The target is an SRPBCC family protein from Aquimarina, and the binder is a 67-residue minibinder.

Target sequence: MNCTIEIKHKYNTSSNNIWDILKTGNNVDKWFPFIASCDLTGEGVGAKRICKTQEGHTIAESIITIDEDDKIFTYIIDHHNLDTPTKNIWGRMQVLNENDETYVHWKLNFDLTQKLDDQLYIELEDGMKDLLQSGLVQLEMVATS
Starting binder sequence: MTKEEARKKIEELKELVDEKGLVPLEKALEIVENSESMTDEDLEELVKMAELAAKNFLVGGARKILQ

Computed backbone of the complex, before any changes:
């Protein structure tokens, strides 16, 4: 089953301040509390990053898009050993300026590796949204410090 | 767009880029090939991701084609 989750967070700083952090694909551990370390090999599109989570899991990713015009950053998770039943994951982050307000829209698309009943799926979706939201909240603190 | 249309568009992009551009395009193609019932809108967004990635690696006169 293919699934999409998305969240949006409003910022009190400029879109360029947020974008300058996100566009590198690096230093994810500096703003995303879930991530303990981030090792980027290469630079820009085609770079690979290896993240370790606070619980010791590994997420291996490829950077696919960095679009300065629309402030779009995309990546694919090549593999992970997280406890979530997910595969074929790709993510898209966009920095938006709407009515002089700065937002980040973060979307994940993925396949489930096993069938989940409705309650289990709601718990997975809510947990993933809360995790991503916690990262976007911390990103504001980093961007304004 | 359909899965087949998305596959074809990404394969066409692979013909327009240098060796470095093949890396992100092959990754996007893997997602298309392995995905289960992605919506038409999500497939369009994935193809857009591939098109934006390809712009950084276009060969010769291929830049005109991505308009």
């Amino acid at each position: 089953m293919n699934c999409t989750i998305e969240i949006k967070h409003k910022y009190n700083t400029s879109s360029n301040n947020i974008w300058d952090i996100l566009k590198t694909g690096n230093n994810v551990d500096k703003w995303f509390p879930f991530i303990a370390s981030c090792d980027l090999t290469g630079e820009g599109v085609g770079a690979k990053r290896i993240c370790k989570t606070q619980e010791g899991h590994t997420i291996a990713e490829s950077i696919i898009t960095i679009d300065e015009d629309d402030k779009i950053f995309t990546y694919i998770i090549d593999h992970h050993n997280l406890d979530t039943p997910t595969k074929n994951i790709w993510g898209r982050m966009q920095v938006l300026n709407e009515n002089d307000e700065t937002y980040v829209h973060w979307k994940l698309n993925f396949d489930l590796t096993q069938k989940l009943d409705d309650q289990l799926y709601i718990e997975l979706e809510d947990g993933m949204k809360d995790l991503l939201q916690s990262g976007l909240v911390q990103l504001e603190m980093v961007a304004t410090s | 767009m359909t899965k087949e249309e998305a596959r074809k568009k990404i394969e066409e992009l692979k013909e327009l880029v240098d060796e470095k551009g093949l890396v992100p395009l092959e990754k996007a193609l893997e997602i298309v090939e392995n995905s289960e019932s992605m919506t038409d809108e999500d497939l369009e967004e994935l193809v857009k991701m591939a098109e934006l990635a390809a712009k950084n690696f276009l060969v010769g006169g291929a830049r005109k084609i991505l308009q």

Every structure and every outcome described here is a model's computed judgment of the interface; none was measured in a laboratory.

**Design 1: D42K**

The first mutation, D42K, reverses a charge on binder helix 3. In the starting design, D42 hydrogen-bonds to the target's T4 and N109 and forms a salt bridge with the target's K107.

Scored the D42K variant; predicted verdict: inconsequential. The starting design remains the current lead. K42 keeps the hydrogen bond to T4 and lies against T4 and N109, but the salt bridge is gone, as expected when lysine faces lysine. Nearby, binder E36 loses its hydrogen bonds to M1, N2 and D111, while S37 gains one to the backbone of N2. These gains and losses may roughly cancel.

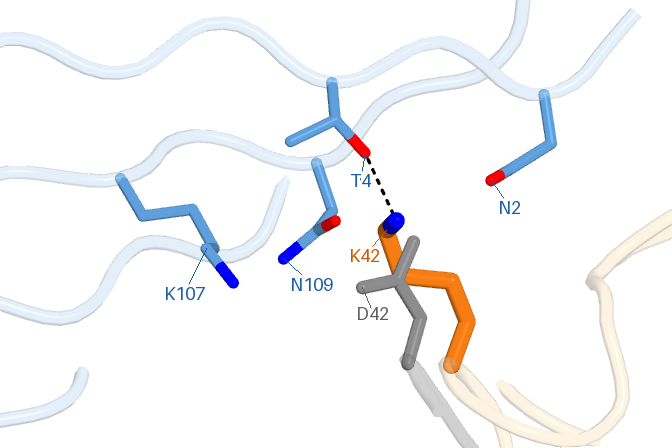
Close-up of D42K, with the old side chain in gray, the new one in orange and target residues N2, T4, K107 and N109 in blue. Throughout, dashed lines are the polar contacts of just the one model drawn; the text counts only contacts that most of the models share.

**Design 2: K27D with S35K**

Two mutations arrive together. K27, on binder helix 2, forms a salt bridge with the target's D78 and rests against S62 and I64, although the target's K48, also positive, is close by. S35, in the loop after that helix, only grazes the target's N88 and D111.

Logged K27D with S35K. Predicted affinity for the target: worsened, by a large margin. The lead is unchanged. Neither new side chain is placed with any confidence, so there are no new contacts to interpret. K27D does replace a partner for D78 with a second negative charge, which plausibly hurts, but the pair cannot show how much each mutation contributes.

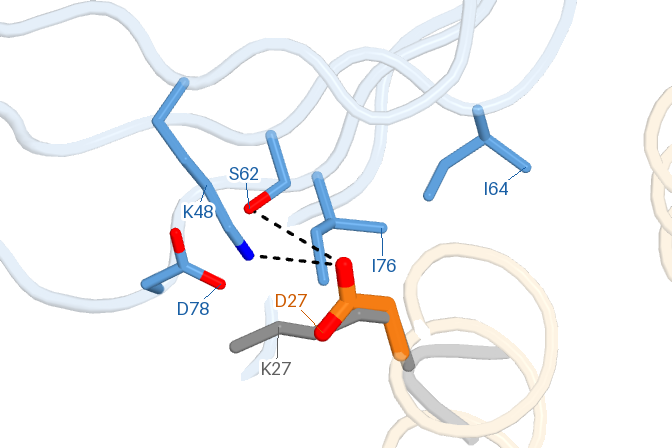
Close-up of K27D, with target residues K48, S62, I64, I76 and D78.

**Design 3: I31L**

I31 sits on binder helix 2, against the target's I76 and N88. I31L keeps the side chain nonpolar and the same size, changing only where it branches.

Put simply, I31L is predicted to make this binder stick to the target more tightly. The gain is plain, and L31 is carried forward in the new current lead. The leucine keeps both earlier contacts and also reaches the target's W90. A backbone hydrogen bond between binder E36 and target N2 disappears. The likely benefit is the added nonpolar contact with the tryptophan.

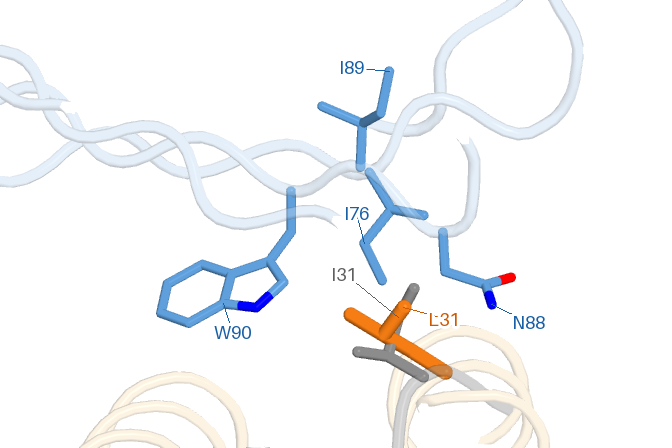
Close-up of I31L, with target residues I76, N88, I89 and W90.

**Design 4: F57D**

F57 lies in the loop that follows binder helix 3, where its aromatic ring covers the target's V45. F57D puts a small, negatively charged side chain there.

Introduced into this binder, F57D is a predicted setback for binding, and a large one. F57 stays in the lead. D57 holds no steady contact with the target. Binder M49 also loses its backbone hydrogen bond to T65, and K55 its salt bridge with D67; a new hydrogen bond from N56 to the backbone of I66 does not make up for this. A charged group is probably a poor substitute for an aromatic ring beside a valine.

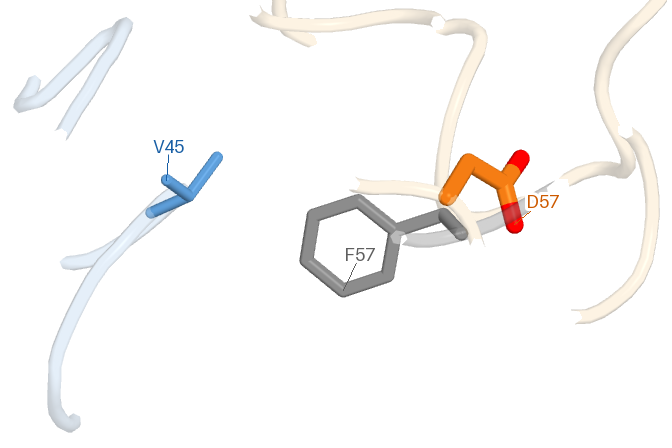
Close-up of F57D, with target residue V45.

**Design 5: M38A**

M38, in the loop before binder helix 3, lays its long, flexible side chain against the target's N2. M38A trims that side chain to a single methyl group.

Scored the M38A variant; predicted verdict: detrimental. The loss is plain, and M38 is retained. A38 makes only marginal contact with N2. The simplest inference is that the alanine is too short to cover the surface methionine covered.

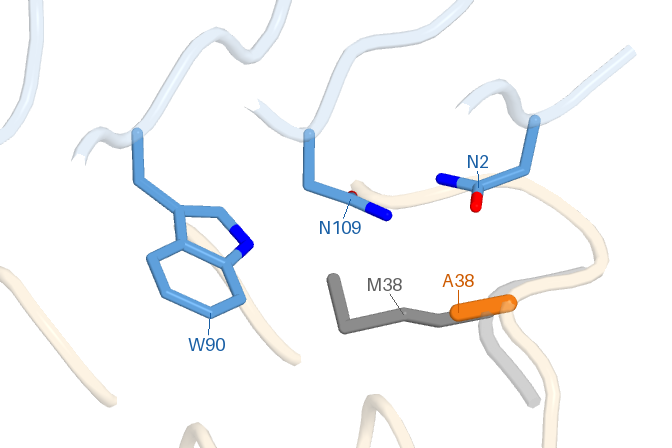
Close-up of M38A, with target residues N2, W90 and N109.

**Design 6: K55Y with F57I**

This design changes two residues near the end of the binder. K55, on helix 3, forms salt bridges with the target's D67 and D69. F57 again rests on V45. K55Y removes a positive charge, and F57I exchanges an aromatic side chain for a smaller nonpolar one.

Logged K55Y with F57I. Predicted affinity for the target: worsened, again by a large margin. The lead does not change. The model gives no trustworthy placement for Y55 or I57. Losing the lysine's charge opposite two aspartates may matter, but the two mutations were not separated, so neither can be blamed alone.

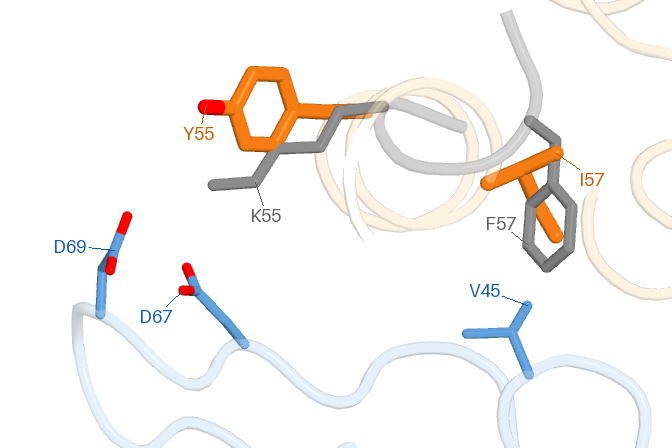
Close-up of K55Y and F57I, with target residues V45, D67 and D69.

**Design 7: M49D**

M49 is on binder helix 3. Its side chain lies against the target's T74 and W90, and its backbone hydrogen-bonds to T65. M49D replaces a large nonpolar side chain with a short, negative one.

Put simply, M49D is predicted to make this binder stick to the target more tightly. The improvement is plain, and D49 joins L31 in the current lead. The backbone hydrogen bond to T65 survives, and D49 forms a salt bridge with the target's R92. Binder S37 also gains hydrogen bonds to F110 and D111, while M38, L52 and A53 each lose a contact. The new charge pair with R92 is the likeliest reason for the gain.

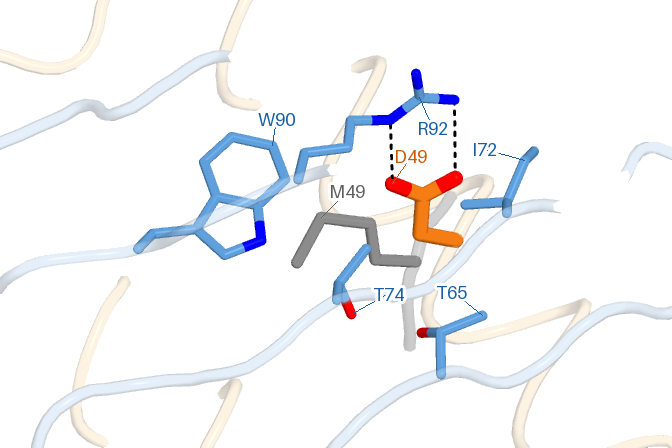
Close-up of M49D, with target residues T65, I72, T74, W90 and R92.

**Design 8: P24F**

P24, on binder helix 2, is a compact residue lying against the target's V45 and I64. P24F introduces a much larger aromatic side chain.

Introduced into this binder, P24F is a predicted setback for binding, and a large one. P24 is kept. F24 touches the same two target residues, so its own contacts do not explain the drop. Elsewhere, S37 loses its contact with N2 and D49 its backbone hydrogen bond to T65. The extra bulk may fit poorly, but that remains a guess.

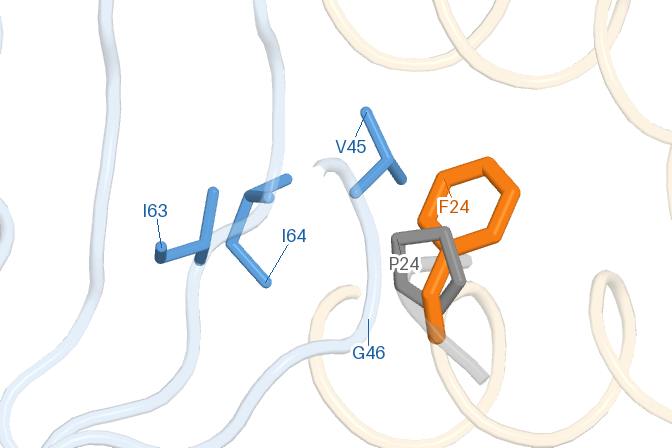
Close-up of P24F, with target residues V45, G46, I63 and I64.

**Design 9: S37V**

S37, in the loop before binder helix 3, is rich in polar contacts. Its backbone hydrogen-bonds to the target's N2 and D111, and its side chain to N109, D111 and the backbone of F110. It also sits against N2 and C3. S37V replaces the hydroxyl with a nonpolar group.

Scored the S37V variant; predicted verdict: detrimental. The decline is plain, and serine stays. V37 keeps a backbone hydrogen bond to D111 and lies against that residue, but its side chain cannot hydrogen-bond. Losing those polar links is the probable cause.

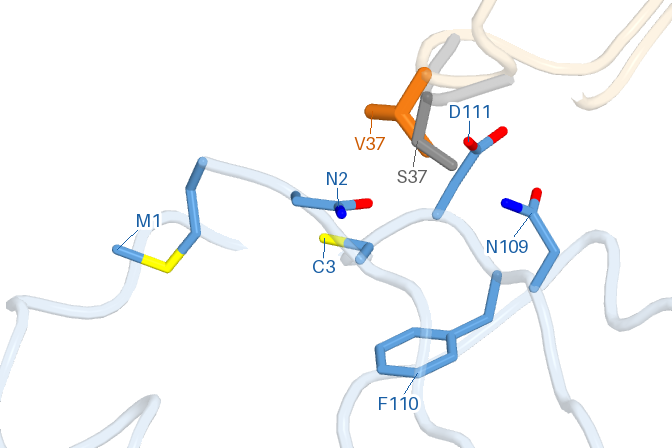
Close-up of S37V, with target residues M1, N2, C3, N109, F110 and D111.

**Design 10: S35E with L52W**

S35 lies at the edge of the interface, lightly touching the target's N88, N109 and D111. L52, on binder helix 3, rests against D67. S35E adds a negative charge, and L52W a large aromatic side chain.

Logged S35E with L52W. Predicted affinity for the target: worsened, by a large margin. The lead stands. Neither new residue is positioned reliably. Glutamate near D111 could be repelled and tryptophan could be too bulky, but nothing here tells these possibilities apart.

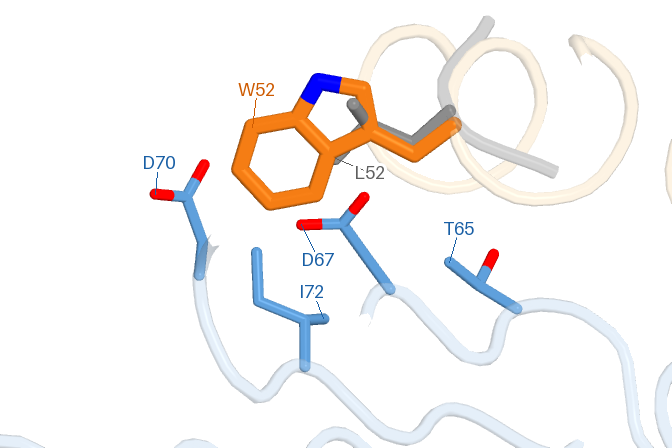
Close-up of L52W, laid onto the earlier design's pose, with target residues T65, D67, D70 and I72.

**Design 11: A53G**

A53, on binder helix 3, places its methyl group against the target's T65. A53G removes that methyl.

Put simply, A53G is predicted to leave this binder sticking to the target just as before. Alanine is retained. G53 has only faint contact with V45, I64 and T65. S37 loses several contacts around N2, F110 and D111, while D42 gains a hydrogen bond to T4 and D49 touches T74. The methyl group is small, so its removal may simply cost little.

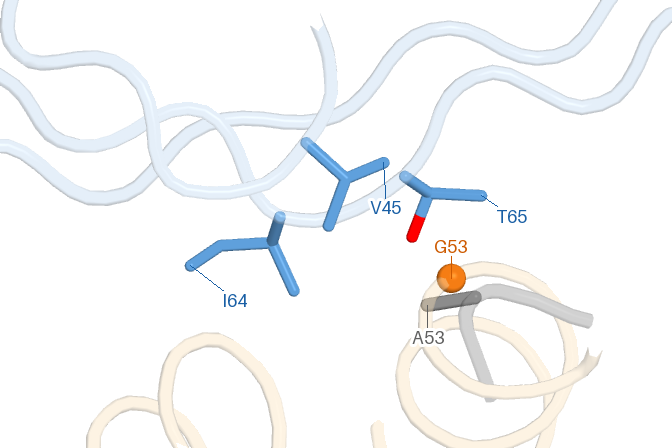
Close-up of A53G, with target residues V45, I64 and T65.

**Design 12: D49N**

D49N revisits a position already changed once. In the current lead, D49 forms a salt bridge with the target's R92, touches T65 and hydrogen-bonds to T65 through its backbone. Asparagine is almost the same size as aspartate but carries no charge.

Introduced into this binder, D49N is a predicted setback for binding, and a large one. D49 is kept. N49 preserves the backbone hydrogen bond and lies against T74, but the salt bridge is lost. S37 also loses contacts with N2, F110 and D111. With size nearly constant, the missing negative charge is the most likely reason.

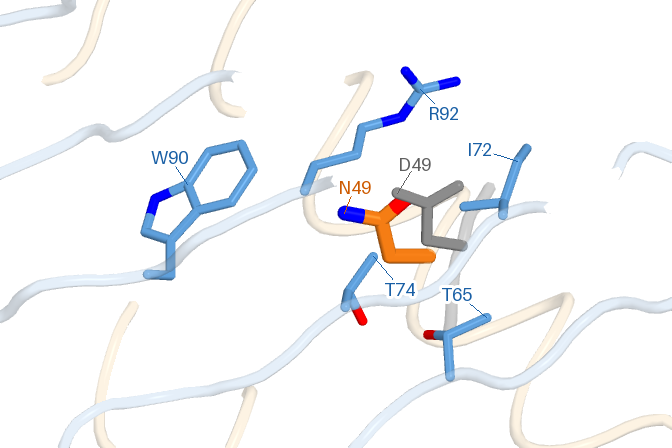
Close-up of D49N, with target residues T65, I72, T74, W90 and R92.

**Design 13: E45L with L46F**

These neighbors sit on binder helix 3. E45 forms salt bridges with the target's R92 and K107 and lies against W90 and R92. L46 also rests on W90. E45L gives up a charge for a nonpolar side chain, and L46F brings in an aromatic one.

Scored the E45L and L46F variant; predicted verdict: beneficial. The gain is plain, and both mutations are carried forward. L45 still covers W90 and R92, though without salt bridges, and F46 stays on W90. A more nonpolar surface around the tryptophan may outweigh the lost charge pairs. Because the two changes came together, the credit cannot be divided.

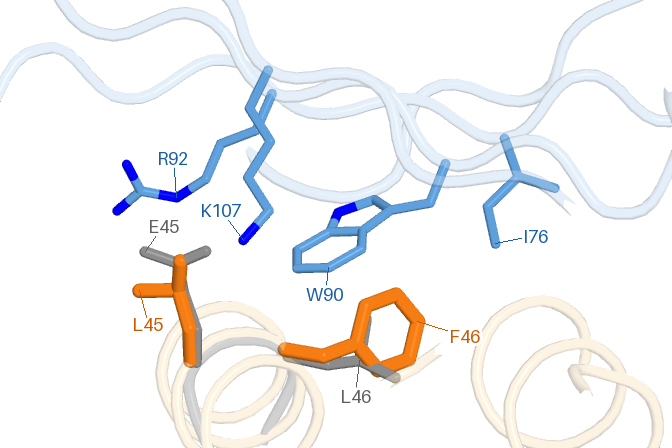
Close-up of E45L and L46F, with target residues I76, W90, R92 and K107.

**Design 14: E36K**

E36, in the loop before binder helix 3, hydrogen-bonds to the target's D111 through its backbone, while its negative side chain lies close to that same negative residue. E36K reverses the charge.

Logged E36K. Predicted affinity for the target: maintained. The lead keeps E36. K36 retains the backbone hydrogen bond, but no salt bridge with D111 appears. That may be why removing the like-charge clash brings no visible benefit.

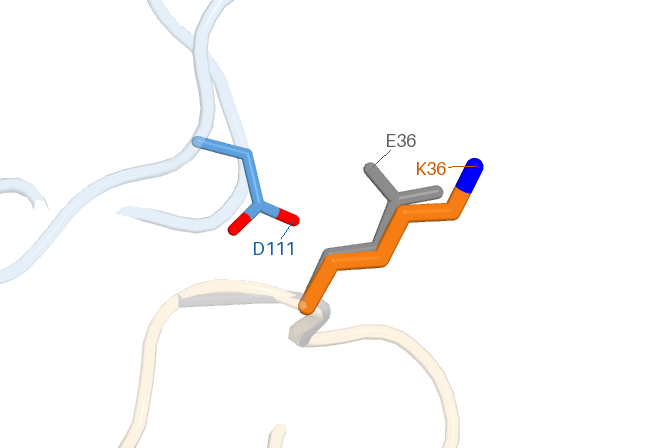
Close-up of E36K, with target residue D111.

**Design 15: L52R**

L52 still rests against the target's D67. L52R tests a long, positive side chain at this position on binder helix 3.

Put simply, L52R is predicted to make this binder stick to the target just as before. Leucine stays. R52 touches D67 and I72 and forms a salt bridge with D70, but it also comes close to the target's positive R92. The attraction and the repulsion may offset each other.

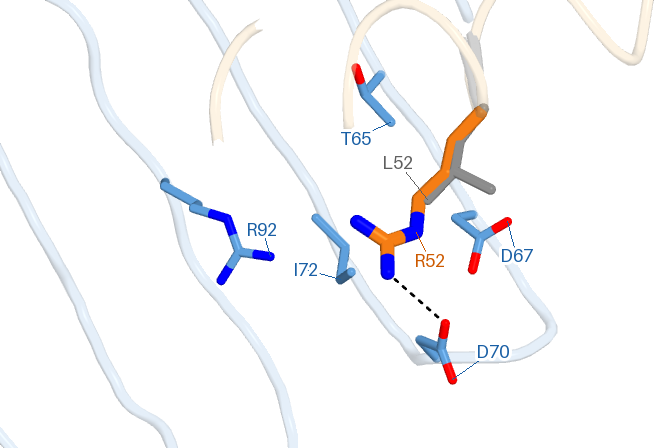
Close-up of L52R, with target residues T65, D67, D70, I72 and R92.

**Design 16: S35H**

S35 has only light contact with the target's N88, N109 and D111. S35H puts a larger, ring-bearing side chain in this loop.

Introduced into this binder, S35H is a predicted neutral change for binding. Serine remains in the lead. H35 still only skims N88 and D111. Elsewhere, E36 forms a salt bridge with K87 and F46 touches I76, without a visible net gain. The position seems too peripheral for this substitution to matter.

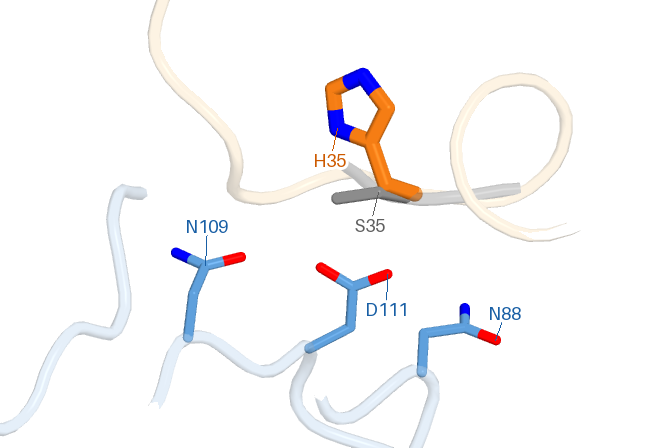
Close-up of S35H, with target residues N88, N109 and D111.

**Design 17: D42E**

In the current lead, D42 hydrogen-bonds to the target's N2 and N109, forms a salt bridge with K107 and touches W90. D42E keeps the negative charge on a longer side chain.

Scored the D42E variant; predicted verdict: inconsequential. D42 is kept. E42 retains the salt bridge and both hydrogen bonds, adds one to T4, and exchanges the contact with W90 for contacts with T4 and K107. Keeping the charge probably preserves most of what aspartate did.

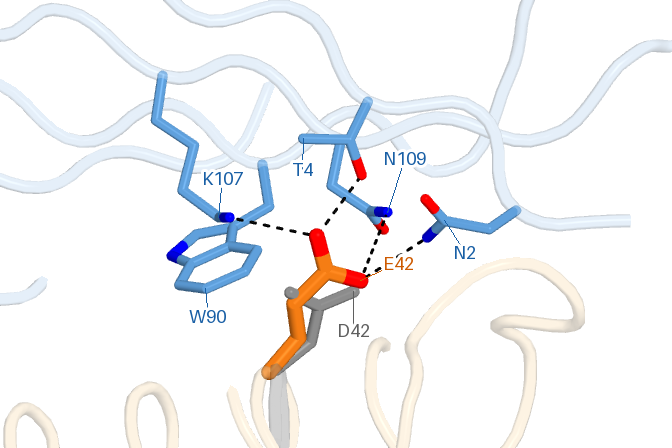
Close-up of D42E, with target residues N2, T4, W90, K107 and N109.

**The final design**

The best design overall is the lead established by E45L with L46F. It carries four mutations, I31L, M49D, E45L and L46F, and is predicted to bind far better than the starting design.

Final binder sequence: MTKEEARKKIEELKELVDEKGLVPLEKALELVENSESMTDEDLELFVKDAELAAKNFLVGGARKILQ

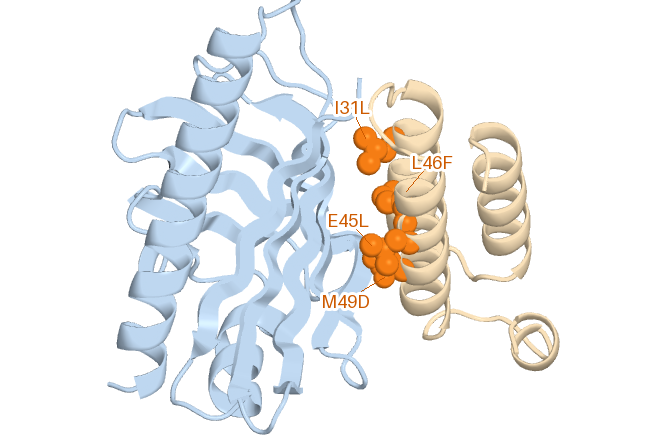
The whole final complex, with the target in pale blue, the binder in pale orange and the side chains that differ from the start as orange spheres.

**What this target wants from a binder**

The predictions favor a nonpolar patch around the target's W90, with charge placed precisely beside it. Binder positions 31, 45 and 46 serve the patch. Leucine at 31 is supported on its own, while leucine at 45 and phenylalanine at 46 are supported only as a pair.

Position 49 wants a negative charge facing R92. Aspartate improves on methionine there, and asparagine, close in size but neutral, falls far behind.

In the loop before helix 3, position 37 favors a small side chain that can hydrogen-bond, and position 38 a long nonpolar one. Near V45, position 57 favors phenylalanine over aspartate; isoleucine failed only alongside K55Y, so its own effect is unknown. Position 24 favors compact proline over phenylalanine.

Other positions look tolerant. Position 42 accepts aspartate, glutamate or lysine, position 36 glutamate or lysine, position 52 leucine or arginine, position 53 alanine or glycine, and position 35 serine or histidine. The lysines at 27 and 55 face target aspartates and are sensibly kept, though each was changed only within a pair.

What to avoid, then, is charge against V45, added bulk at position 24, and the loss of the negative charge opposite R92.